Engineer: What is the target, and how does the starting design sit on it?

Target sequence: MTRPHLSRSALAMASLFVFTGTAHFVRPGLFDQVVPPGTPMSARSATLISGAAELAGGLGLLWSPTRPAAHWGLLALLAAVFPANVFMAQHPERYGLPAWALWARLPLQPLLMWLVWRAGRSAD

Starting binder sequence: LHEFFRLYFRALELAEGYILRAQRRLRLAEEARSLSPEERRRVEEEIRREAEADASDPAEALFVAFAMPPGGFQ

Structure prediction before any mutation:
Amino acid sequence: MTRPHLSRSALAMASLFVFTGTAHFVRPGLFDQVVPPGTPMSARSATLISGAAELAGGLGLLWSPTRPAAHWGLLALLAAVFPANVFMAQHPERYGLPAWALWARLPLQPLLMWLVWRAGRSAD
Amino acid sequence: LHEFFRLYFRALELAEGYILRAQRRLRLAEEARSLSPEERRRVEEEIRREAEADASDPAEALFVAFAMPPGGFQ
């Protein structure tokens, strides 16, 4: 009867954020390159802070006492980074990818936010 | 699991290539402003040709664009 309150949805979201958060520290140079130029902090700081937030949030979803904080923290993070994804879609020449691909990926962000919201509810 | 990590980091490597080539094209276009009209046209044609080649594989472009959830800042 271990972890009776850890849903498959919460486990999936935790795995995703732990993985992507770790990737920020393994390959920070790429993540630095996608930080928009108007960001009020250095690209490296934005990369490391968001990576740490993702990692902590993902791990926090795995533990019942921290799960509510991780749930809301990750939703806030996803909302905070969405303008950066819009910026990429508006400036395809800076990223070398076609505009249609960059615009097509934008719905992925609200979908991910919905899955995170569901993961918090499913844990109940 | 190992295969997912390899595919993800492969996609990151491809994305870096697209970004670096795009940044180089922007720098070349800026530097070309100081060239003669004939030299500038040659540089701009080369820039356009490279950009078109990068855009010629839409499946790879989509793979790269979607592989970094969410949007490469996560």

Analyst: The target is a DoxX family membrane protein from the Terrabacteria group, and the design is a 74-residue minibinder. All structures and binding outcomes here are computed, not measured.

The binder's first helix lays aromatic side chains against target Phe19, pairs its Glu13 and Glu16 with target Arg27, and continues past target Tyr95. Its third helix covers the target from Leu97 to Arg105, and its tail reaches target His24 and Glu54. Each variant builds on the template, meaning the best design so far.

Engineer: Tell me what A61V does to affinity for the target.

Analyst: It raises predicted affinity greatly. In the third helix, binder Ala61 touches target Pro98, while valine reaches Trp100 too. Its extra methyl groups probably fill space against those rings. Binder Ala55 and Pro70 also gain packing, though binder Gln74 loses its backbone hydrogen bonds. This variant becomes the template.

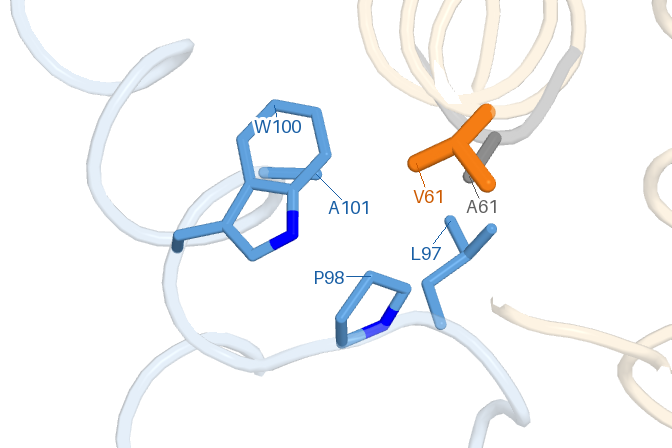
A61V beside target Pro98 and Trp100, with the old side chain gray, the new one orange and target residues blue. Dashes in these pictures mark polar contacts in a single prediction; the description keeps to bonds found in a majority of the models.

Engineer: Help me understand how E46A affects recognition of the target.

Analyst: Recognition is predicted to suffer. Position 46, in the binder's second helix, makes no lasting target contact with either side chain. The hydrogen bond from binder Gln23 to target Gln33 disappears and binder Pro70 gains target Met88, but the contacts offer no direct explanation.

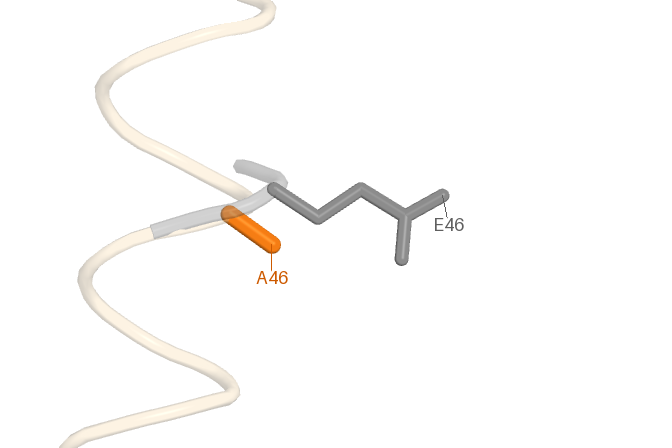
E46A, with no target residue near enough to draw.

Engineer: How would binding shift if the binder took on L20E?

Analyst: It is predicted to stay about level. Neither leucine nor glutamate at this first-helix position holds on to the target. Binder Gln23 moves its hydrogen bond from target Gln33 to the backbone of target Arg94, perhaps an even trade. The template keeps Leu20.

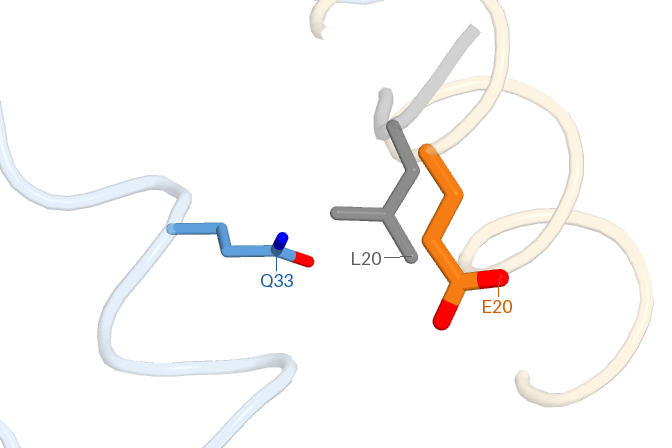
L20E near target Gln33.

Engineer: What is your best estimate for R25S/G71Q: stronger, weaker or preserved binding?

Analyst: Weaker, by this estimate. Binder Arg25, in the first helix, only grazes target Gly96, and serine has no lasting contact. In the tail, Gly71 makes a backbone hydrogen bond to target Asn85, which glutamine merely brushes. Glycine may permit a bend the tail needs, but the two changes cannot be separated.

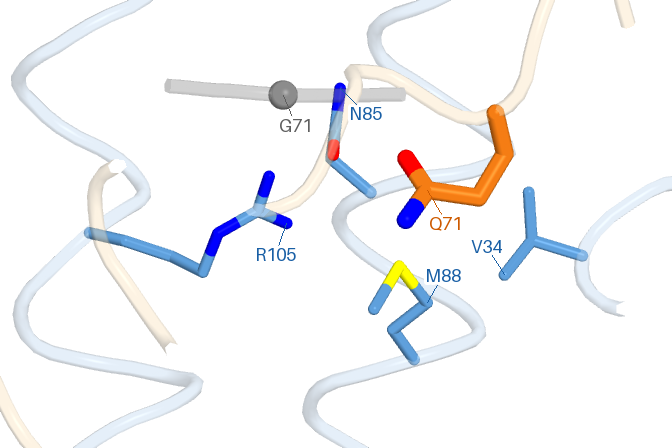
G71Q near target Asn85 and Arg105, with the old binder overlaid on the new pose.

Engineer: Would you expect A22E to destabilise the complex?

Analyst: Yes, the predicted loss is large. Binder Ala22, in the first helix, rests against target Tyr95. Glutamate lies against target Glu93 and Gly96 instead, and binder Leu26 loses target Arg94. A snug nonpolar contact seems to give way to two negative charges close together, which new contacts in the tail do not offset.

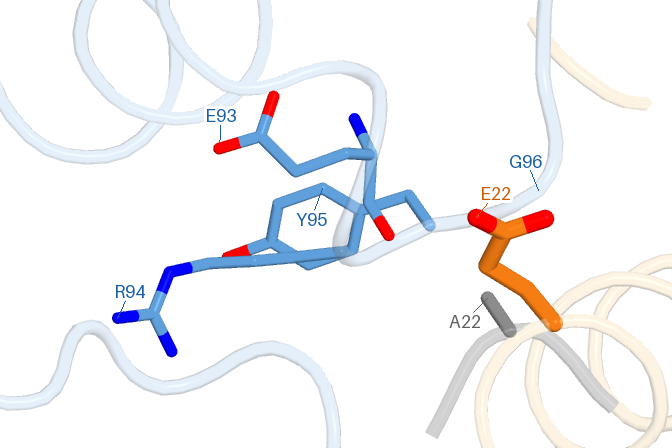
A22E among target Glu93, Tyr95 and Gly96.

Engineer: What does L20N do to affinity?

Analyst: It leaves predicted affinity essentially unchanged. Unlike leucine, asparagine hydrogen-bonds to target Gln33, but binder Gln23 gives up that partner for the backbone of target Arg94. With glutamate also neutral, this position appears tolerant of polar side chains. The template stays as it is.

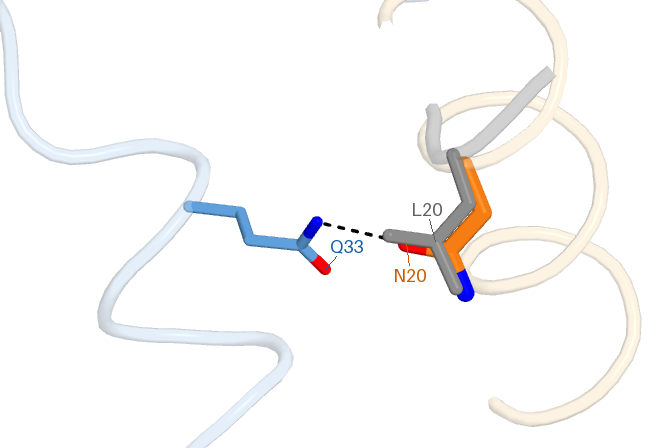
L20N beside target Gln33.

Engineer: How does Q74F affect recognition?

Analyst: Modelled recognition suffers. Gln74, the binder's last residue, lies against target Glu54, whereas phenylalanine only skims target His24, Ser50 and Val81. The large ring apparently finds nowhere to settle, so its nonpolar surface brings little benefit.

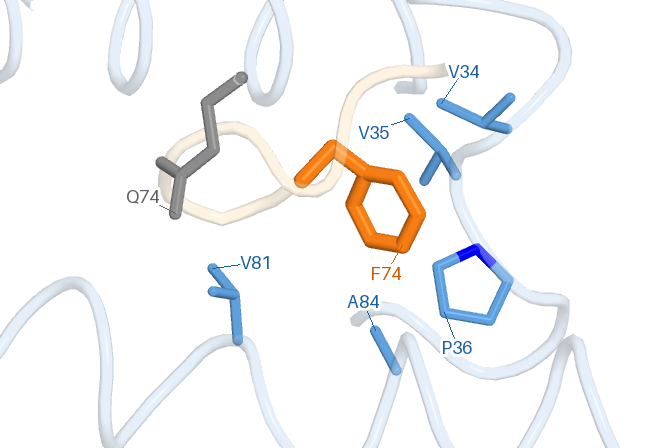
Q74F near target Val34, Pro36 and Val81, with the old binder overlaid on the new pose.

Engineer: Which way would binding move with E13D?

Analyst: It would probably not move, according to the prediction. Aspartate is one carbon shorter than glutamate, yet it keeps the salt bridge from the first helix to target Arg27. That pairing seems to tolerate either length. The template retains Glu13.

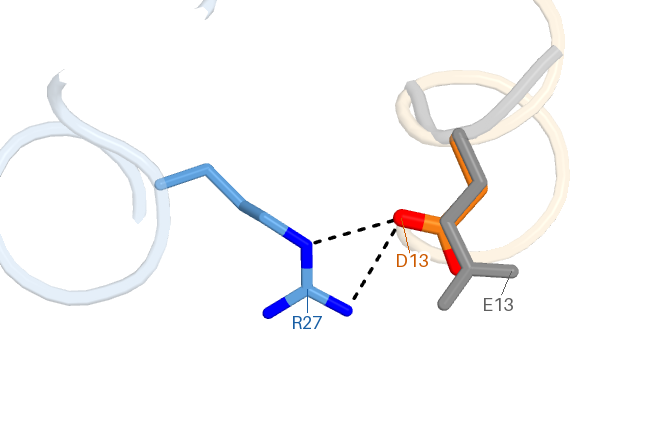
E13D beside target Arg27.

Engineer: Do you estimate that P70W strengthens, weakens or preserves binding?

Analyst: Weakens, by this estimate. Pro70 in the binder's tail sits against target Val34. Tryptophan instead meets target Asn85, Leu108 and Leu112, with a backbone hydrogen bond to Asn85, while binder Ala65 loses target Ala101. The added contacts may not repay the loss of proline's backbone constraint.

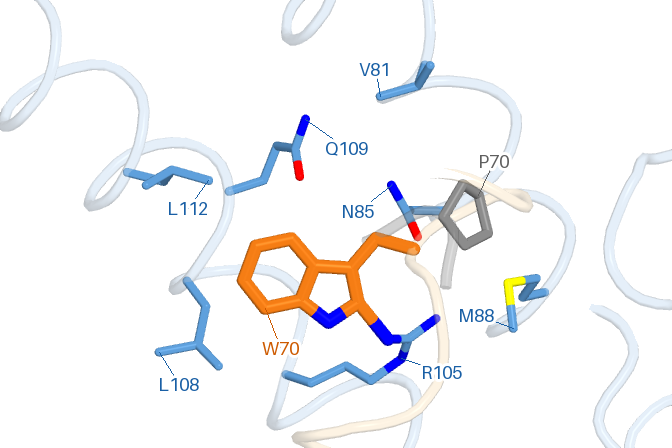
P70W among target Asn85, Leu108 and Leu112.

Engineer: Should G72W make the complex less stable?

Analyst: Yes, it is predicted to be less stable. Binder Gly72 lightly touches target Arg105, Leu108, Gln109 and Leu112. Tryptophan lands on a different target patch, at Pro36, Thr39 and Ala84. That suggests the tail has to reroute to make room for the ring.

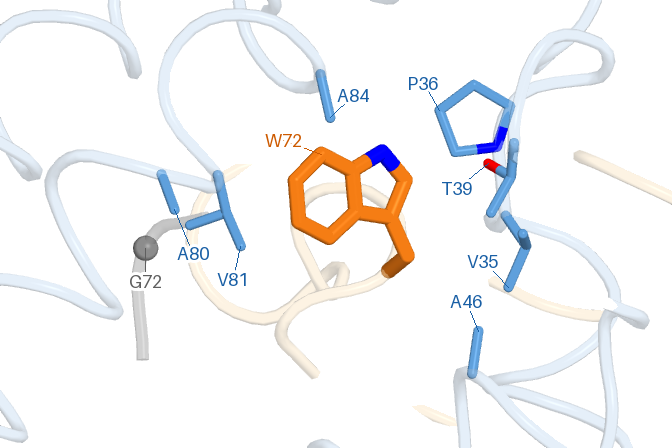
G72W near target Pro36, Thr39 and Ala84, with the old binder overlaid on the new pose.

Engineer: Tell me what happens to affinity with P70I.

Analyst: Predicted affinity falls sharply. Isoleucine contacts target Arg105 rather than Val34. Its binder neighbours suffer too: Pro69 loses target Leu30, and Gly71 loses its hydrogen bond to target Asn85. Further off, binder Ala22 leaves target Tyr95. Both replacements at position 70 are hydrophobic, so proline's shape is probably what matters.

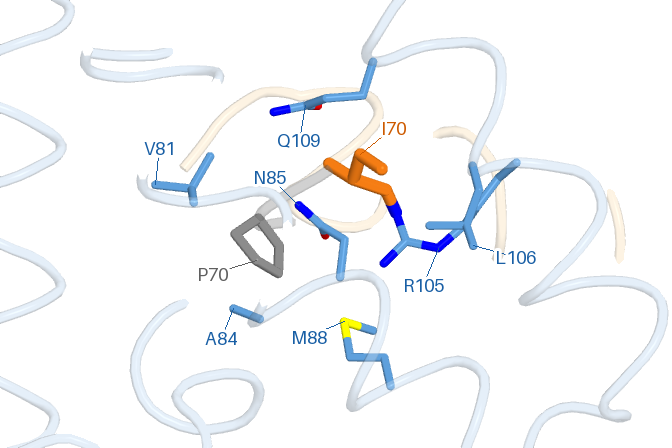
P70I near target Asn85, Met88 and Arg105.

Engineer: I wonder what F5P/Q74P does to recognition.

Analyst: Predicted recognition improves. Near the start of the first helix, proline keeps phenylalanine's contact with target Phe19. At the tail's tip, Pro74 keeps target Glu54, adds target Phe17, Leu78 and Leu112, and makes a backbone hydrogen bond to target His24. Binder Pro70 and Gly71 gain backbone hydrogen bonds to target Gln109, although binder Glu13 loses its salt bridge.

A compact, rigid tip may seat the whole tail, but neither change appears alone, so the credit belongs to the pair. Both join A61V in the template.

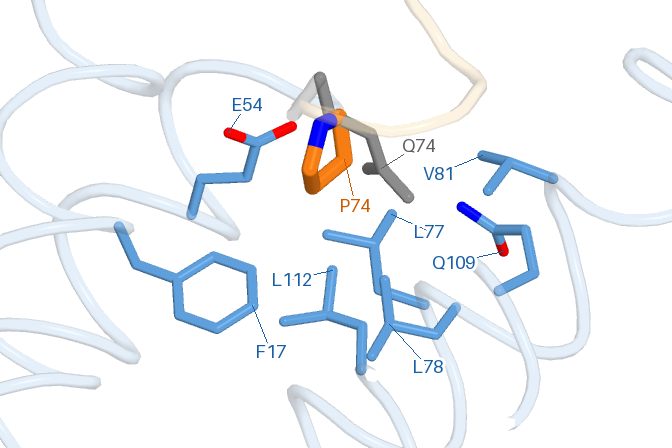
Q74P among target Phe17, Glu54, Leu78 and Leu112.

Engineer: How would binding respond to Y8M?

Analyst: No real shift is expected. Binder Tyr8, in the first helix, covers target Phe19 and Ala23, while methionine keeps only Phe19. Binder Phe73 picks up target Phe19, Ala23 and Phe31, possibly balancing this and some packing lost elsewhere. The template keeps tyrosine.

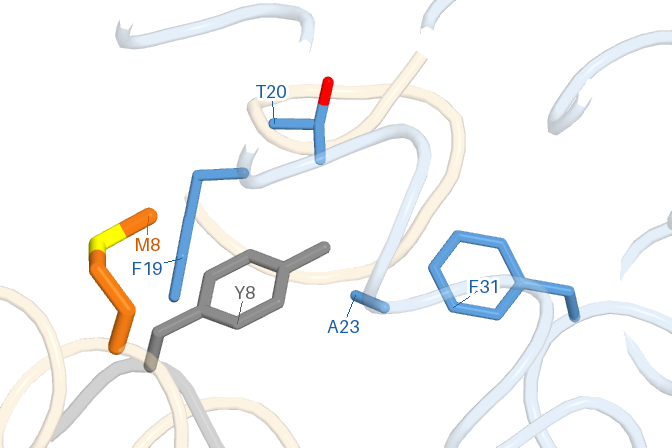
Y8M near target Phe19 and Ala23.

Engineer: Could you estimate the effect of P69Y on binding?

Analyst: It greatly weakens predicted binding. In the tail, Pro69 nestles against target Phe31 and Val34. Tyrosine moves to the target surface around Leu108 and hydrogen-bonds to Gln109 there. Meanwhile binder Met68 loses its backbone hydrogen bond to target Arg105, and binder Ala65 and Pro70 lose packing. The ring seems to win its contacts by unseating its neighbours.

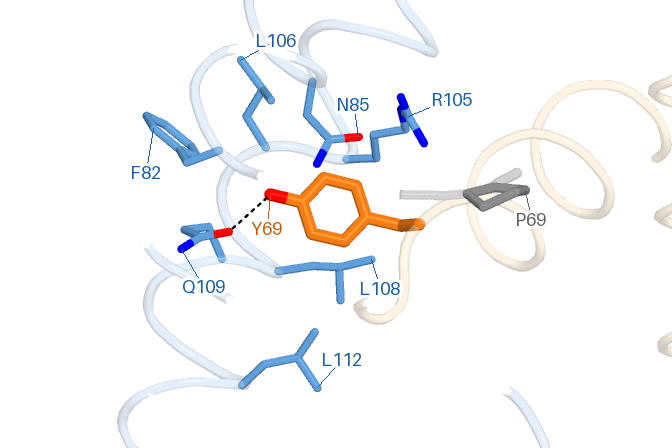
P69Y among target Arg105, Leu108 and Gln109.

Engineer: Would you expect L26Q/P74I to destabilise the complex?

Analyst: Yes, the modelled complex is less stable. Binder Leu26, in the first helix, leans on target Arg94, which glutamine hardly reaches. At the tip, isoleucine keeps target Glu54 and Leu78 but lacks proline's contacts with target Phe17, Leu112 and His24. Both sites loosen, so either change could be responsible.

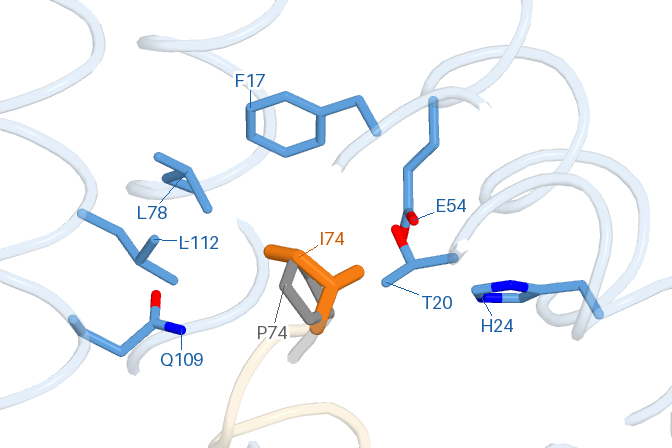
P74I near target Phe17, His24, Glu54 and Leu78.

Engineer: What does P5F/F66W do to affinity?

Analyst: It lowers predicted affinity by a wide margin. Restored binder Phe5 touches target Phe19 as proline does, and the salt bridge from binder Glu13 returns. In the third helix, however, Phe66 fits against target Ala104, Arg105 and Leu108, whereas tryptophan has no lasting contact, and neighbouring Ala65 loses target Ala101. An oversized ring is a plausible cause, though the pair does not isolate it.

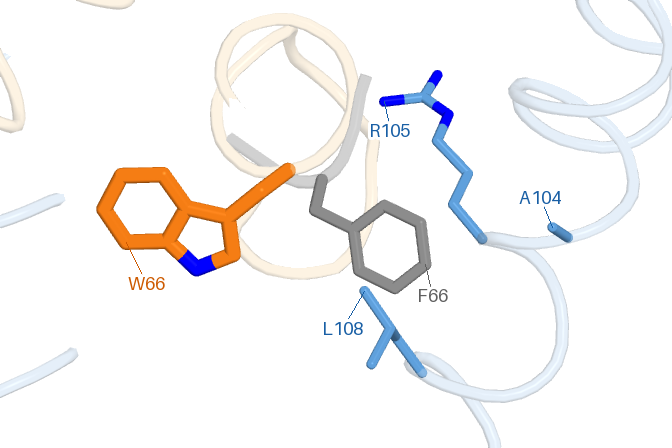
F66W near target Ala104, Arg105 and Leu108.

Engineer: Which design comes out best overall?

Analyst: The one carrying F5P/A61V/Q74P. It is predicted to bind far better than the start, and its interface is modelled with confidence.

Its sequence: LHEFPRLYFRALELAEGYILRAQRRLRLAEEARSLSPEERRRVEEEIRREAEADASDPAEVLFVAFAMPPGGFP

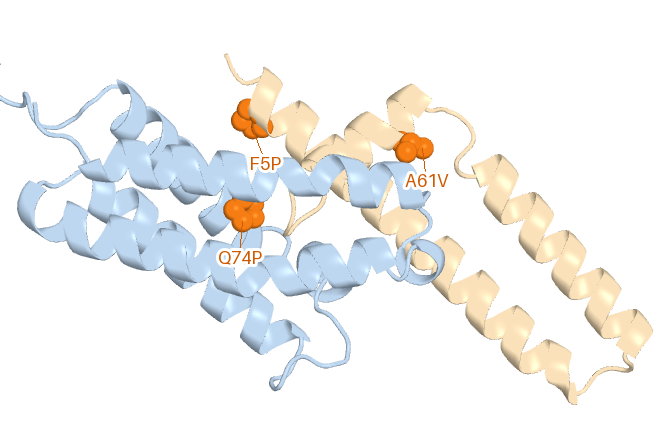
The final complex, with the target pale blue, the binder pale orange and the side chains changed by F5P/A61V/Q74P as orange spheres.

Engineer: So what does this target want from a binder?

Analyst: The predictions favor closely fitted nonpolar side chains. In the binder's third helix, that means valine at 61 against target Pro98 and Trp100, and probably phenylalanine at 66. In the first helix, it means a hydrophobic face over target Phe19 and a small residue at 22 against target Tyr95. Binder positions 8, 13 and 20 tolerate the changes tried, without gain.

In the tail, they favor compact residues that shape the backbone: proline at 69 and 70, glycine at 72 and, on evidence from paired changes, glycine at 71 and proline at 74. This tail offers backbone hydrogen bonds to target His24, Asn85, Arg105 and Gln109.

They argue against a negative charge at binder position 22, near target Glu93, and against bulky replacements in the tail, even those that add contacts. E46A also cautions against assuming that a residue outside the interface is free to change.